# Editing an 82-residue minibinder against Malacoplasma nicotinate phosphoribosyltransferase

Target, the nicotinate phosphoribosyltransferase or possibly one domain of it: MLDTFKIKFKFDKSIKLKKYTTKYFIATQKVLFDENKGKNVCLRFCHFSESAIVCGVAEVISLLKFVLNKKIKKLNIKYLPDGTIAKKYEPVLIIEGDYQLFGHLENIIDGILSRRSSIATNVHNFIKETNEDKFMFMSDRNDDYLLQPYDGYAAYVGGAKKFVTEKQIEFIKTDPSVSATGTIPHALIQQFNGDIVKTLQAYKKSLPNNIVVGLIDYNNDCLGEIQKLKDANFNNLDYVRIDTSSSLVDLSLQQKNKNWKDNIELYGVNPTLIQEVRKKLDDVGYKNTKIVISSGLTLDKVKDYESKKLPVDMYGIGKSTTKINVFFTGDLIKTNGQYQAKIGRNNNIDSSIEKMQSLK

Starting binder: SEQEEIEKELIKLLKELKKALKEVKTEEEYDKAADLIEEIDDYMDAYEGDLSEEIEELLNEIEKEIVKPLSDGSFGKPMKLI

In silico complex, binder last:
């Protein structure tokens, strides 16, 4: 994993004008200035999930440097590095100093830690059930396009190495194990009148150095598409991708199953279809062609497919990477060197701090 | 020296920013402070020394001036004007 403190995260300069700061933190600054209070406080961030992959700490420290420049040296900062596992209530980030320097950033810090840790945790859970070589982070359209670089970074911290846009890898592309690639869309096959052979021949001609991924569900007949490729003697088929809609049963399964309409197990991408595709690929001589699946994949499905040792070489995971939400909160736990917190928010203060790293 | 010239320009820009923020009457005038902040950041990045007491005092006063127009409404828009 890269040195996350060398990553040049980017921030909107209007943060320095407090345009992203919650109004009541600005009002708090005014009161503290007027009353000459808040000269030394300790702000702690932790989450409330059973367990989470910490992500966003490097980005928050970069935010503090962006806002404070050299004044960051006035703060005592303790943290858990990105990629660390943190339990519920365990301190992830602690900032000590004059409230005026950082207290107004609390809502921005919470948001960074929450979103990045959510994505990192979801991705980690998928990779734990399979491995990084079988996981493709396809979450390029489940949220605002502006999130792609940060969601990509969070996915990388969770263990992802395979991505689908240039922006997803913006902060991580110096790691040689990271790549942004893709398959082919149904839209391309449509321009060749649904003819996968003509589509892939044109693809290879235009892009001779790219991997070739045959998207075989366009006509809802995955086995028929493989047969067409074989009949055309199509060479160098690296992958087939199965992306069958959950509302459909592939024609090959319909033909083999008398009451297919009532059999929910045959809909979409499913174990039977995957096994039939592997068998067909082998039977026609595509023994080295790998299988990518996508569409409707959940953690439970990936766990099930891996336990059954189904011949899946790559999982394309999109919206399920946002299923688990990890929420962070900041709480003041010291004032002027004395432990002091809102009732109920003073958990795990001393013993957890000894595990943390200090920013020098 | 070059570092002495950088420090002199940094102090000059900080004084300009403080004055501009004290004179802010509109959100447009406040938002224009971003240009000075960006220029100050360039000089701060080039400056290798520790911040002098004068610079630290100017930064604290600038923070007070940034807080004022946002802490009670937004640039005189009445929630609290009569």
């Amino acid at each position: 994993m890269l040195d996350t403190f060398k990553i040049k995260f980017k921030f909107d300069k209007s943060i320095k004008l407090k345009k992203y700061t919650t109004k009541y933190f600005i009002a708090t600054q005014k009161v503290l200035f007027d009353e000459n209070k808040g000269k030394n406080v300790c702000l702690r961030f932790c989450h409330f999930s059973e367990s989470a992959i910490v992500c966003g700490v490097a980005e928050v420290i970069s935010l503090l440097k962006f806002v404070l420049n050299k004044k960051i040296k006035k703060l005592n900062i303790k943290y858990l590095p990105d990629g660390t596992i943190a339990k519920k209530y365990e301190p992830v980030l602690i900032i000590e100093g004059d409230y005026q320097l950082f207290g107004h950033l609390e809502n921005i810090i919470d948001g960074i830690l929450s979103r990045r840790s959510s994505i990192a945790t979801n991705v980690h859970n998928f990779i734990k059930e399979t491995n990084e070589d079988k996981f493709m982070f396809m979450s390029d359209r489940n949220d605002d396009y502006l999130l792609q670089p940060y969601d990509g970074y969070a996915a990388y911290v969770g263990g992802a190495k395979k991505f689908v846009t240039e922006k997803q890898i913006e902060f991580i592309k110096t790691d040689p194990s990271v790549s942004a690639t893709g398959t082919i869309p149904h839209a391309l096959i449509q321009q060749f009148n649904g003819d996968i052979v003509k589509t892939l021949q044109a693809y290879k001609k235009s892009l001779p150095n790219n991997i070739v991924v045959g998207l075989i569900d366009y006509n809802n007949d995955c086995l028929g598409e493989i047969q067409k490729l074989k009949d055309a003697n199509f060479n160098n088929l690296d992958y087939v991708r199965i992306d069958t809609s959950s509302s459909l049963v592939d024609l090959s399964l319909q033909q083999k199953n008398k009451n297919w309409k009532d059999n929910i197990e045959l809909y979409g991408v499913n174990p039977t279809l995957i096994q039939e595709v592997r068998k067909k690929l082998d039977d026609v001589g595509y023994k080295n062609t790998k299988i990518v699946i996508s569409s409707g994949l959940t953690l439970d499905k990936v766990k099930d497919y891996e336990s059954k040792k189904l011949p899946v070489d790559m999982y394309g995971i999109g919206k399920s990477t946002t299923k688990i939400n990890v929420f962070f909160t900041g709480d003041l736990i010291k004032t002027n060197g004395q432990y002091q917190a809102k009732i109920g928010r003073n958990n795990n203060i001393d013993s957890s701090i000894e595990k943390m790293q200090s920013l020098k | 020296s070059e570092q002495e010239e950088i420090e002199k320009e940094l102090i000059k820009l900080l004084k300009e920013l403080k004055k501009a923020l004290k004179e802010v009457k509109t959100e447009e005038e406040y938002d224009k402070a971003a240009d000075l902040i960006e220029e100050i950041d360039d000089y701060m990045d080039a400056y290798e020394g520790d911040l002098s007491e004068e610079i630290e005092e100017l930064l604290n006063e600038i923070e007070k001036e940034i807080v004022k127009p946002l802490s009670d409404g937004s640039f005189g828009k009445p929630m609290k004007l009569i």

The site was largely helical and rich in lysine. Acidic side chains on binder helix 2 paired with target K13, K16 and K19, and the following loop lay against target K70 and K73. Helix 3 formed salt bridges with target K18 and K74 and covered target I26, Q29, K30, F33 and K71.

All structures and outcomes here were computed, and no affinity was measured. Each mutant was built on the baseline, meaning the best design so far. Residues belong to the binder unless marked as the target's.

## Mutant 1: S71→T

S71, on helix 3, rested against target I26 and K30. The S71→T mutant's affinity was estimated to be higher than that of the starting design, and it became the baseline.

T71 kept the same partners, and its extra methyl group may have fitted them more snugly. Elsewhere, A34 and D35 engaged target K13, while L70 traded a backbone hydrogen bond to target K23 for packing against target K18.

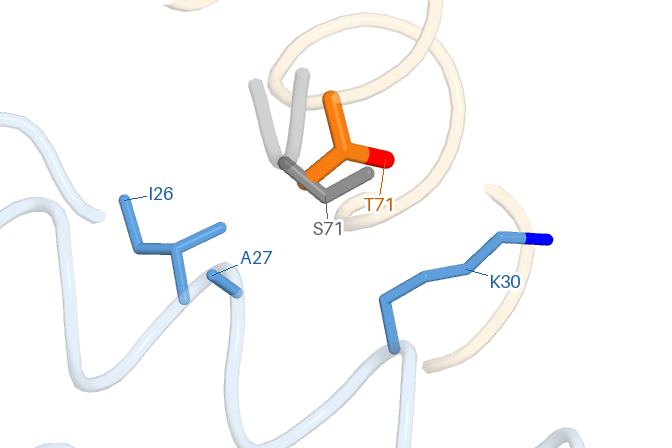
S71→T beside target I26, A27 and K30, with the old side chain gray, the new one orange and target residues blue. These views use one predicted model apiece and draw its polar contacts as dashes; a bond that most other predictions lack is treated as absent in the text.

## Mutant 2: D41→Q/L59→Y

D41 on helix 2 formed a salt bridge with target K16, and L59 on helix 3 lay against target K71. Placed in the baseline, the pair seemed strongly unfavorable to predicted binding and was dropped.

The mutant could not be positioned reliably on the target. Neutralizing the partner of target K16 was a plausible cause, although the bulkier tyrosine could have contributed.

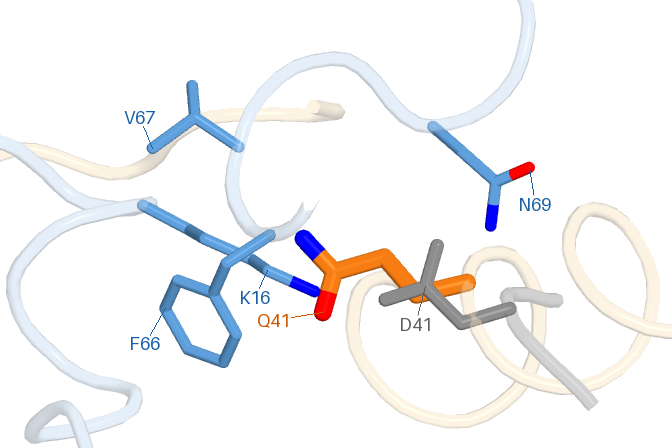
D41→Q, laid onto the earlier design's pose, near target K16, F66, V67 and N69.

## Mutant 3: A33→G/K64→E/L70→K

A33 on helix 2 grazed target L17. On helix 3, K64 met target F33, and L70 met target K18 and I26. In this binder, the edits sharply reduced computed binding, so the baseline stood.

No dependable arrangement of the complex emerged. Lysine at 70 would put positive charge beside target K18, and glycine tends to loosen helices, but neither effect could be separated from the charge reversal at 64.

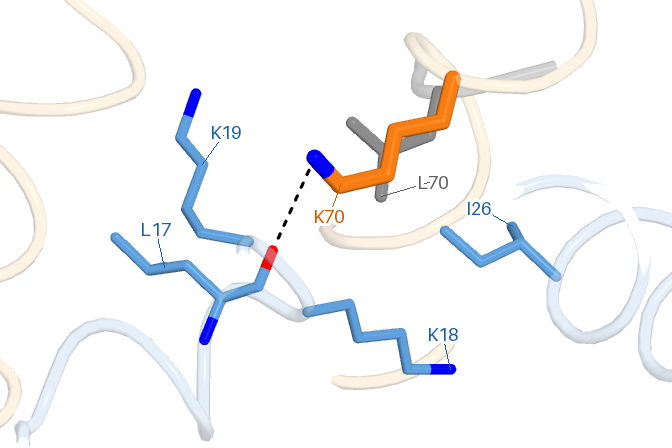
L70→K with target L17, K18, K19 and I26.

## Mutant 4: A33→L/G49→E/L81→Q

A33 and the loop residue G49 only brushed target L17 and K70, respectively, and L81, near the C terminus, had no lasting partner. With these edits swapped in, the design ended up a stronger predicted binder, and all three were carried forward.

E49 still only skimmed target K70, while L33 and Q81 held no contact. A34 picked up target L17, and V67 lost target K18. These shifts did not clearly explain the gain, though added negative charge may have suited the lysine-rich surface.

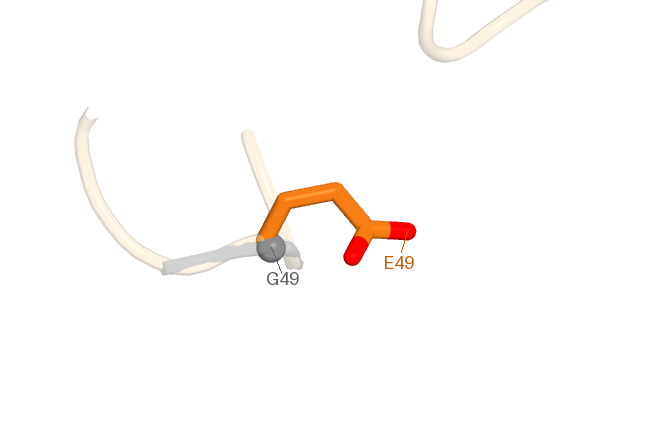
G49→E, with no target residue close enough to be drawn.

## Mutant 5: E27→F/A34→L/E63→R

On helix 2, E27 paired with target K19, and A34 touched target K13 and L17. E63 on helix 3 formed a salt bridge with target K18, hydrogen-bonded to target Q29 and leaned on target F33. The combination was predicted to strongly disfavor complex formation and was discarded.

Its placement was too uncertain to read contacts from. Removing acids, and setting arginine opposite target K18, probably spoiled the charge match.

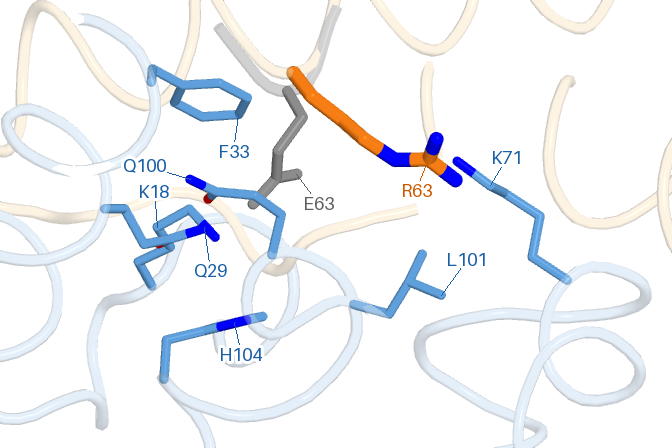
E63→R, laid onto the earlier design's pose, among target K18, Q29, F33 and Q100.

## Mutant 6: E7→Y/M44→I

E7 on helix 1 had no regular target partner, whereas M44 on helix 2 lay against target N69 and K70. The mutant's estimated affinity was close to that of the baseline, which was retained.

Y7 stayed out of contact, and I44 kept methionine's partners. Backbone hydrogen bonds to target K70 appeared at I44 and E49 as Y47 lost its packing there, perhaps an even trade.

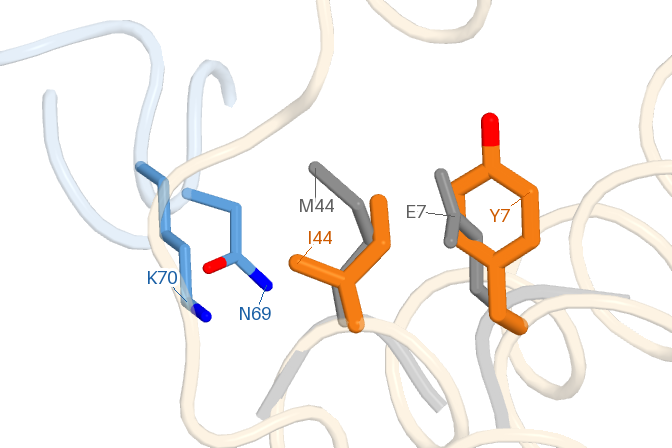
M44→I and E7→Y, shown with target N69 and K70.

## Mutant 7: L59→R

L59 sat against target K71. Arginine at this position seemed highly unfavorable to modelled binding and was not kept.

R59 still touched target K71 and hydrogen-bonded to the backbone of target L68, while N60 gained a hydrogen bond to target K71. However, arginine's positive charge lay close to that lysine's, and repulsion probably outweighed the new bonds.

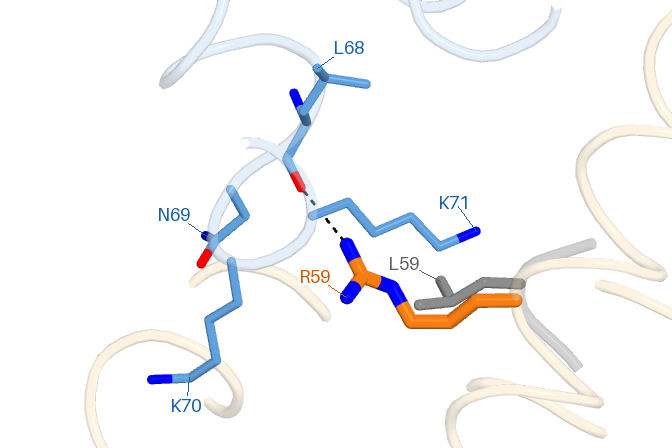
L59→R beside target L68, N69, K70 and K71.

## Mutant 8: A34→E/M44→I/T71→S

A34 contacted target K13 and L17, M44 contacted target N69 and K70, and T71 contacted target I26. Together the edits reduced predicted binding, leaving the baseline in place.

E34 and I44 kept those partners, and S71 touched target I26 and K30. Among other shifts, D35 lost its salt bridge to target K13, and E34 formed none in its place. Undoing the threonine gained in mutant 1 was a likely contributor, though it was not isolated here.

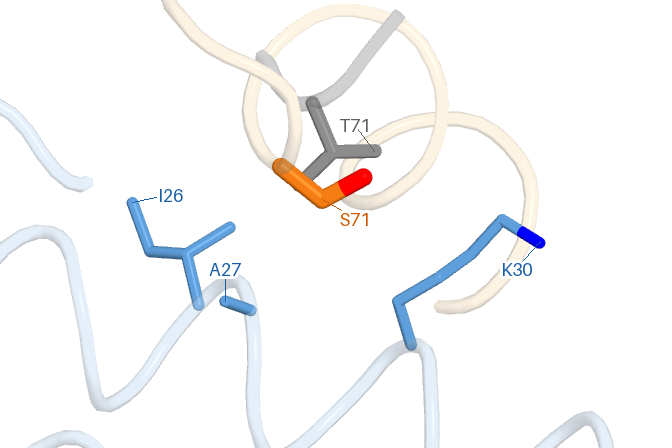
T71→S next to target I26, A27 and K30.

## Mutant 9: V67→R

V67 on helix 3 nestled against target Q29 and K30. With arginine swapped in, the design came out a much weaker predicted binder and was set aside.

R67 kept that packing and hydrogen-bonded to target Q100, but it approached target K18, and E63 lost its hydrogen bond to target Q29. As at 59, a new polar bond apparently could not offset bringing like charges together.

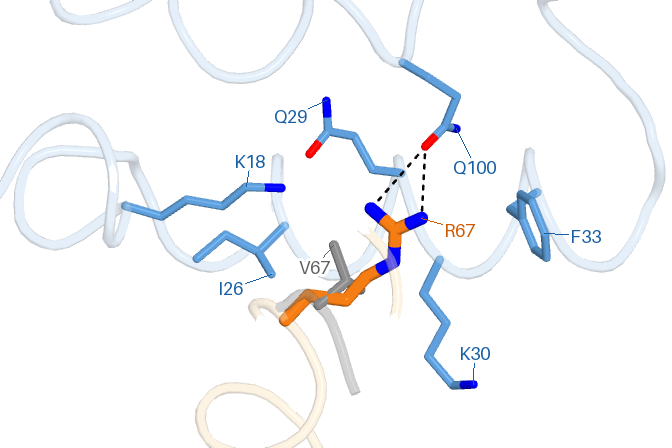
V67→R among target K18, Q29, K30 and Q100.

## Mutant 10: A34→Y/L59→Y/N60→W

A34 touched target K13 and L17, L59 touched target K71, and N60 on helix 3 had no stable partner. By prediction, the edits likely left complex formation unaffected, and none was adopted.

Y34 added target K16, Y59 kept target K71, and W60 spread over target F33, D98, Q100 and L101. Losses, including D35's salt bridge to target K13, may have cancelled the extra packing. Tolerance of Y59 here pointed to D41→Q as the trouble in mutant 2, unless the accompanying edits masked a cost.

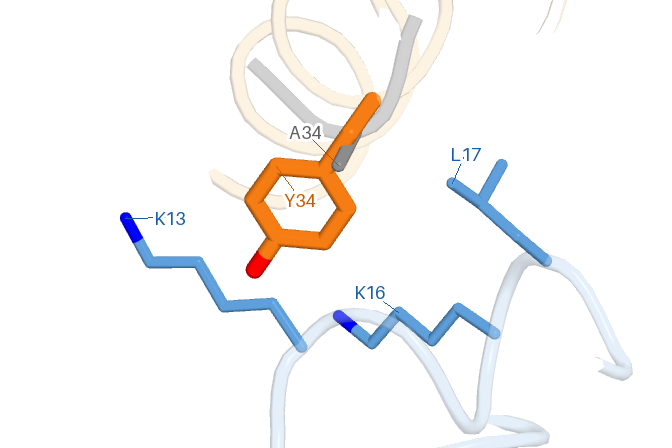
A34→Y with target K13, K16 and L17.

## Mutant 11: E63→N/K64→M

E63 engaged target K18, Q29 and F33, and K64 also rested on target F33. The mutant's affinity was estimated to be lower than the baseline's, so it was dropped.

M64 preserved the contact with target F33. N63 hydrogen-bonded to target K18 and Q100 but, being neutral, could not form a salt bridge. That loss was the likelier cause and was consistent with mutant 5, although position 63 was never changed alone.

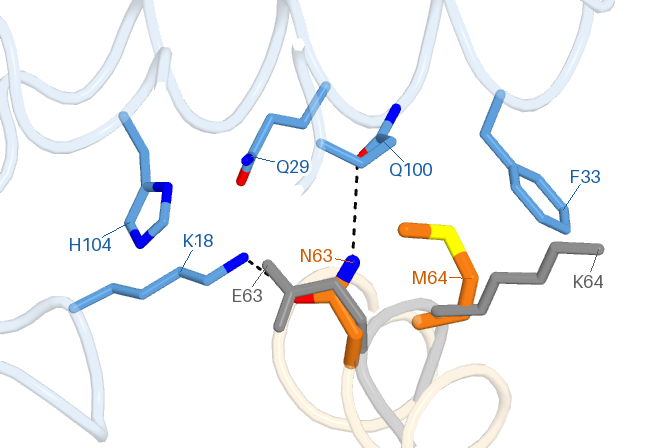
E63→N and K64→M near target K18, Q29, F33 and Q100.

## Mutant 12: I37→D/D50→Q

I37 on helix 2 lay along target K16, and the loop residue D50 made only glancing contact with target K73. In the baseline, these edits appeared unfavorable to computed binding and were not kept.

D37 formed a salt bridge with target K16, Q50 disengaged, and Y30 and Y47 lost packing against target K19 and K70, respectively. Lysine has a long nonpolar stem, and covering it may have been worth more than supplying another acid. The lost charge at 50 could also have mattered.

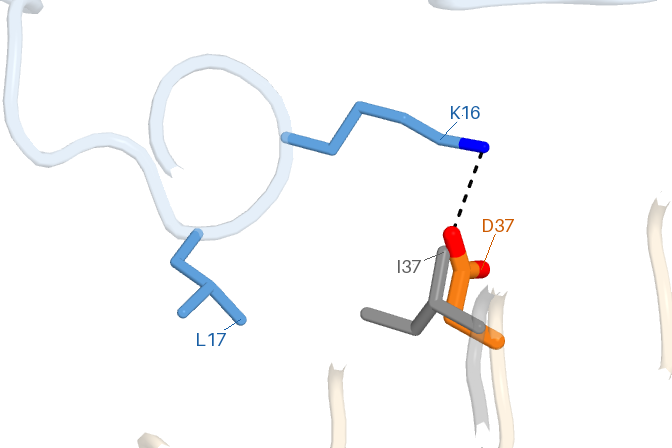
I37→D beside target K16 and L17.

## Mutant 13: P69→A/S74→A

Neither P69 in helix 3 nor S74 in the following loop had a persistent target contact. In this binder, the alanines boosted predicted binding, and the mutant became the baseline.

Both new residues stayed off the target, but I37 gained target L17 and V67 regained target K18. Proline lacks the backbone NH that helices use for hydrogen bonding, so replacing it may have steadied the turn carrying V67, L70 and T71. The share due to S74→A remained unknown.

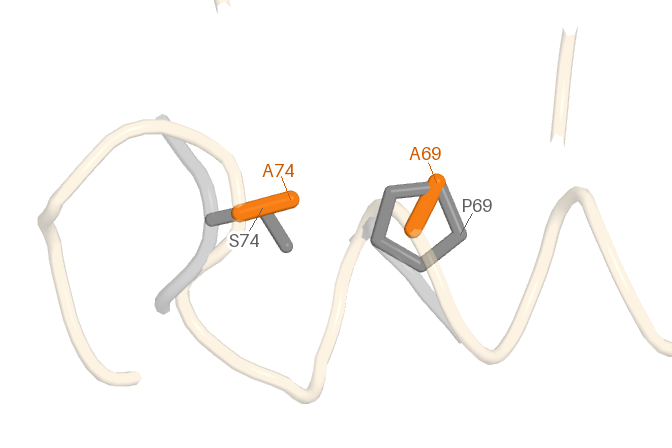
P69→A and S74→A, with no target residue near enough to be drawn.

## Mutant 14: E27→D

E27 formed a salt bridge with target K19. With aspartate swapped in, the design was expected to bind much like the baseline, which stayed.

The shorter D27 no longer held the lysine. That bridge was apparently dispensable, perhaps because D31 also paired with target K19.

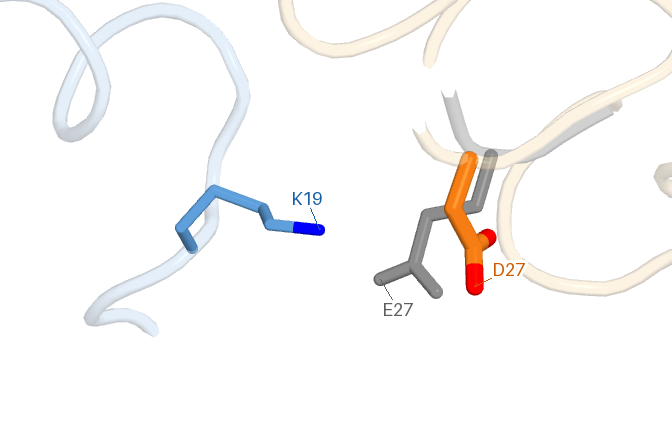
E27→D with target K19.

## Mutant 15: L10→A/M44→I

L10 on helix 1 made no sustained target contact, and M44 touched target N69. The edits were predicted to leave complex formation essentially unaffected and were not carried forward.

A10 remained out of contact. I44 met target N69 and K70, E49 gained a backbone hydrogen bond to target K70, and I37 lost target L17. As in mutant 6, either nonpolar side chain seemed adequate at 44.

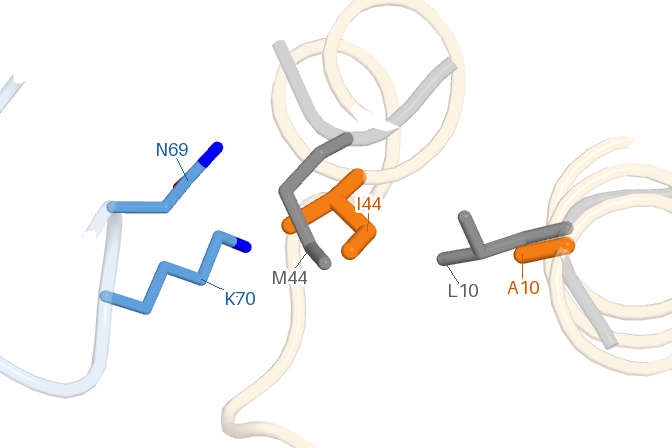
M44→I and L10→A, shown with target N69 and K70.

## Mutant 16: A34→Y

In this baseline, A34 touched target K13. The A34→Y mutant's affinity was estimated to be near the baseline's, so alanine stayed.

Y34 reached target K13 and K16, while I37 lost target K16 and L17, and V67 lost target K18. The ring seemed to replace existing packing rather than add to it.

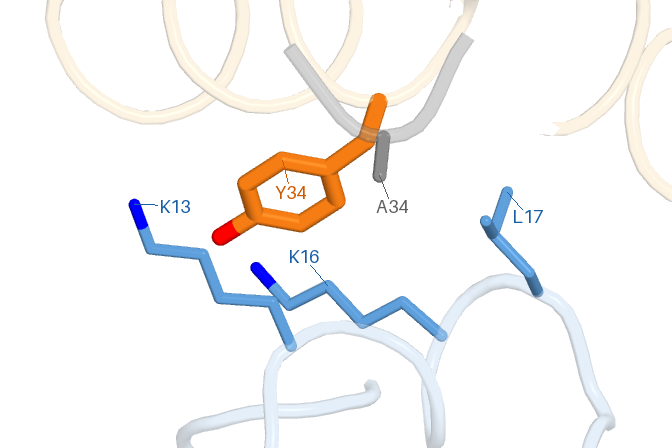
A34→Y alongside target K13, K16 and L17.

## The best design and what the target wants

Mutant 13 was the overall best, with predicted binding far better than that of the start. It carried A33→L/G49→E/P69→A/S71→T/S74→A/L81→Q.

Final binder: SEQEEIEKELIKLLKELKKALKEVKTEEEYDKLADLIEEIDDYMDAYEEDLSEEIEELLNEIEKEIVKALTDGAFGKPMKQI

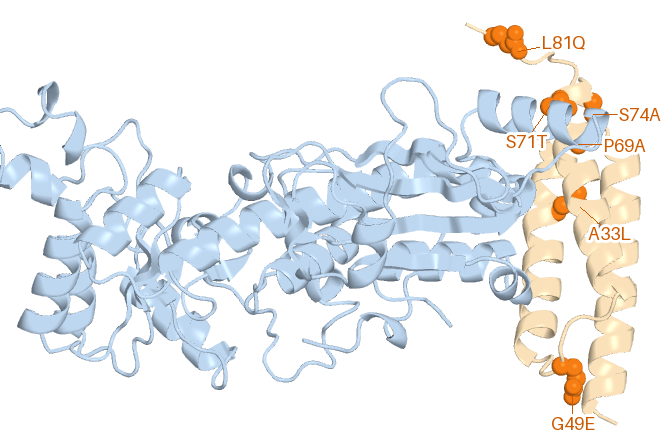
The whole final complex, with the target pale blue, the binder pale orange and side chains that differ from the start as orange spheres.

The predictions favored acids facing the target's lysines. The best supported were D41 opposite target K16 and E63 opposite target K18, though both were tested only in combinations. D31, D35, E38, D50 and E56 extended this pattern, whereas the bridge from E27 could be spared.

They also favored uncharged packing among those acids: Y30 and I37 around target L17, methionine or isoleucine at 44, L59 against target K71, and V67 and L70 over the patch from target K18 to F33. Threonine was preferred to serine at 71, and a proline-free helix 3 probably helped present this face.

The clearest thing to avoid was positive charge beside target lysines, since arginine at either 59 or 67 sharply lowered predicted binding despite new hydrogen bonds. Mutants with large aromatics at 34 and 60 touched new target residues without any predicted gain.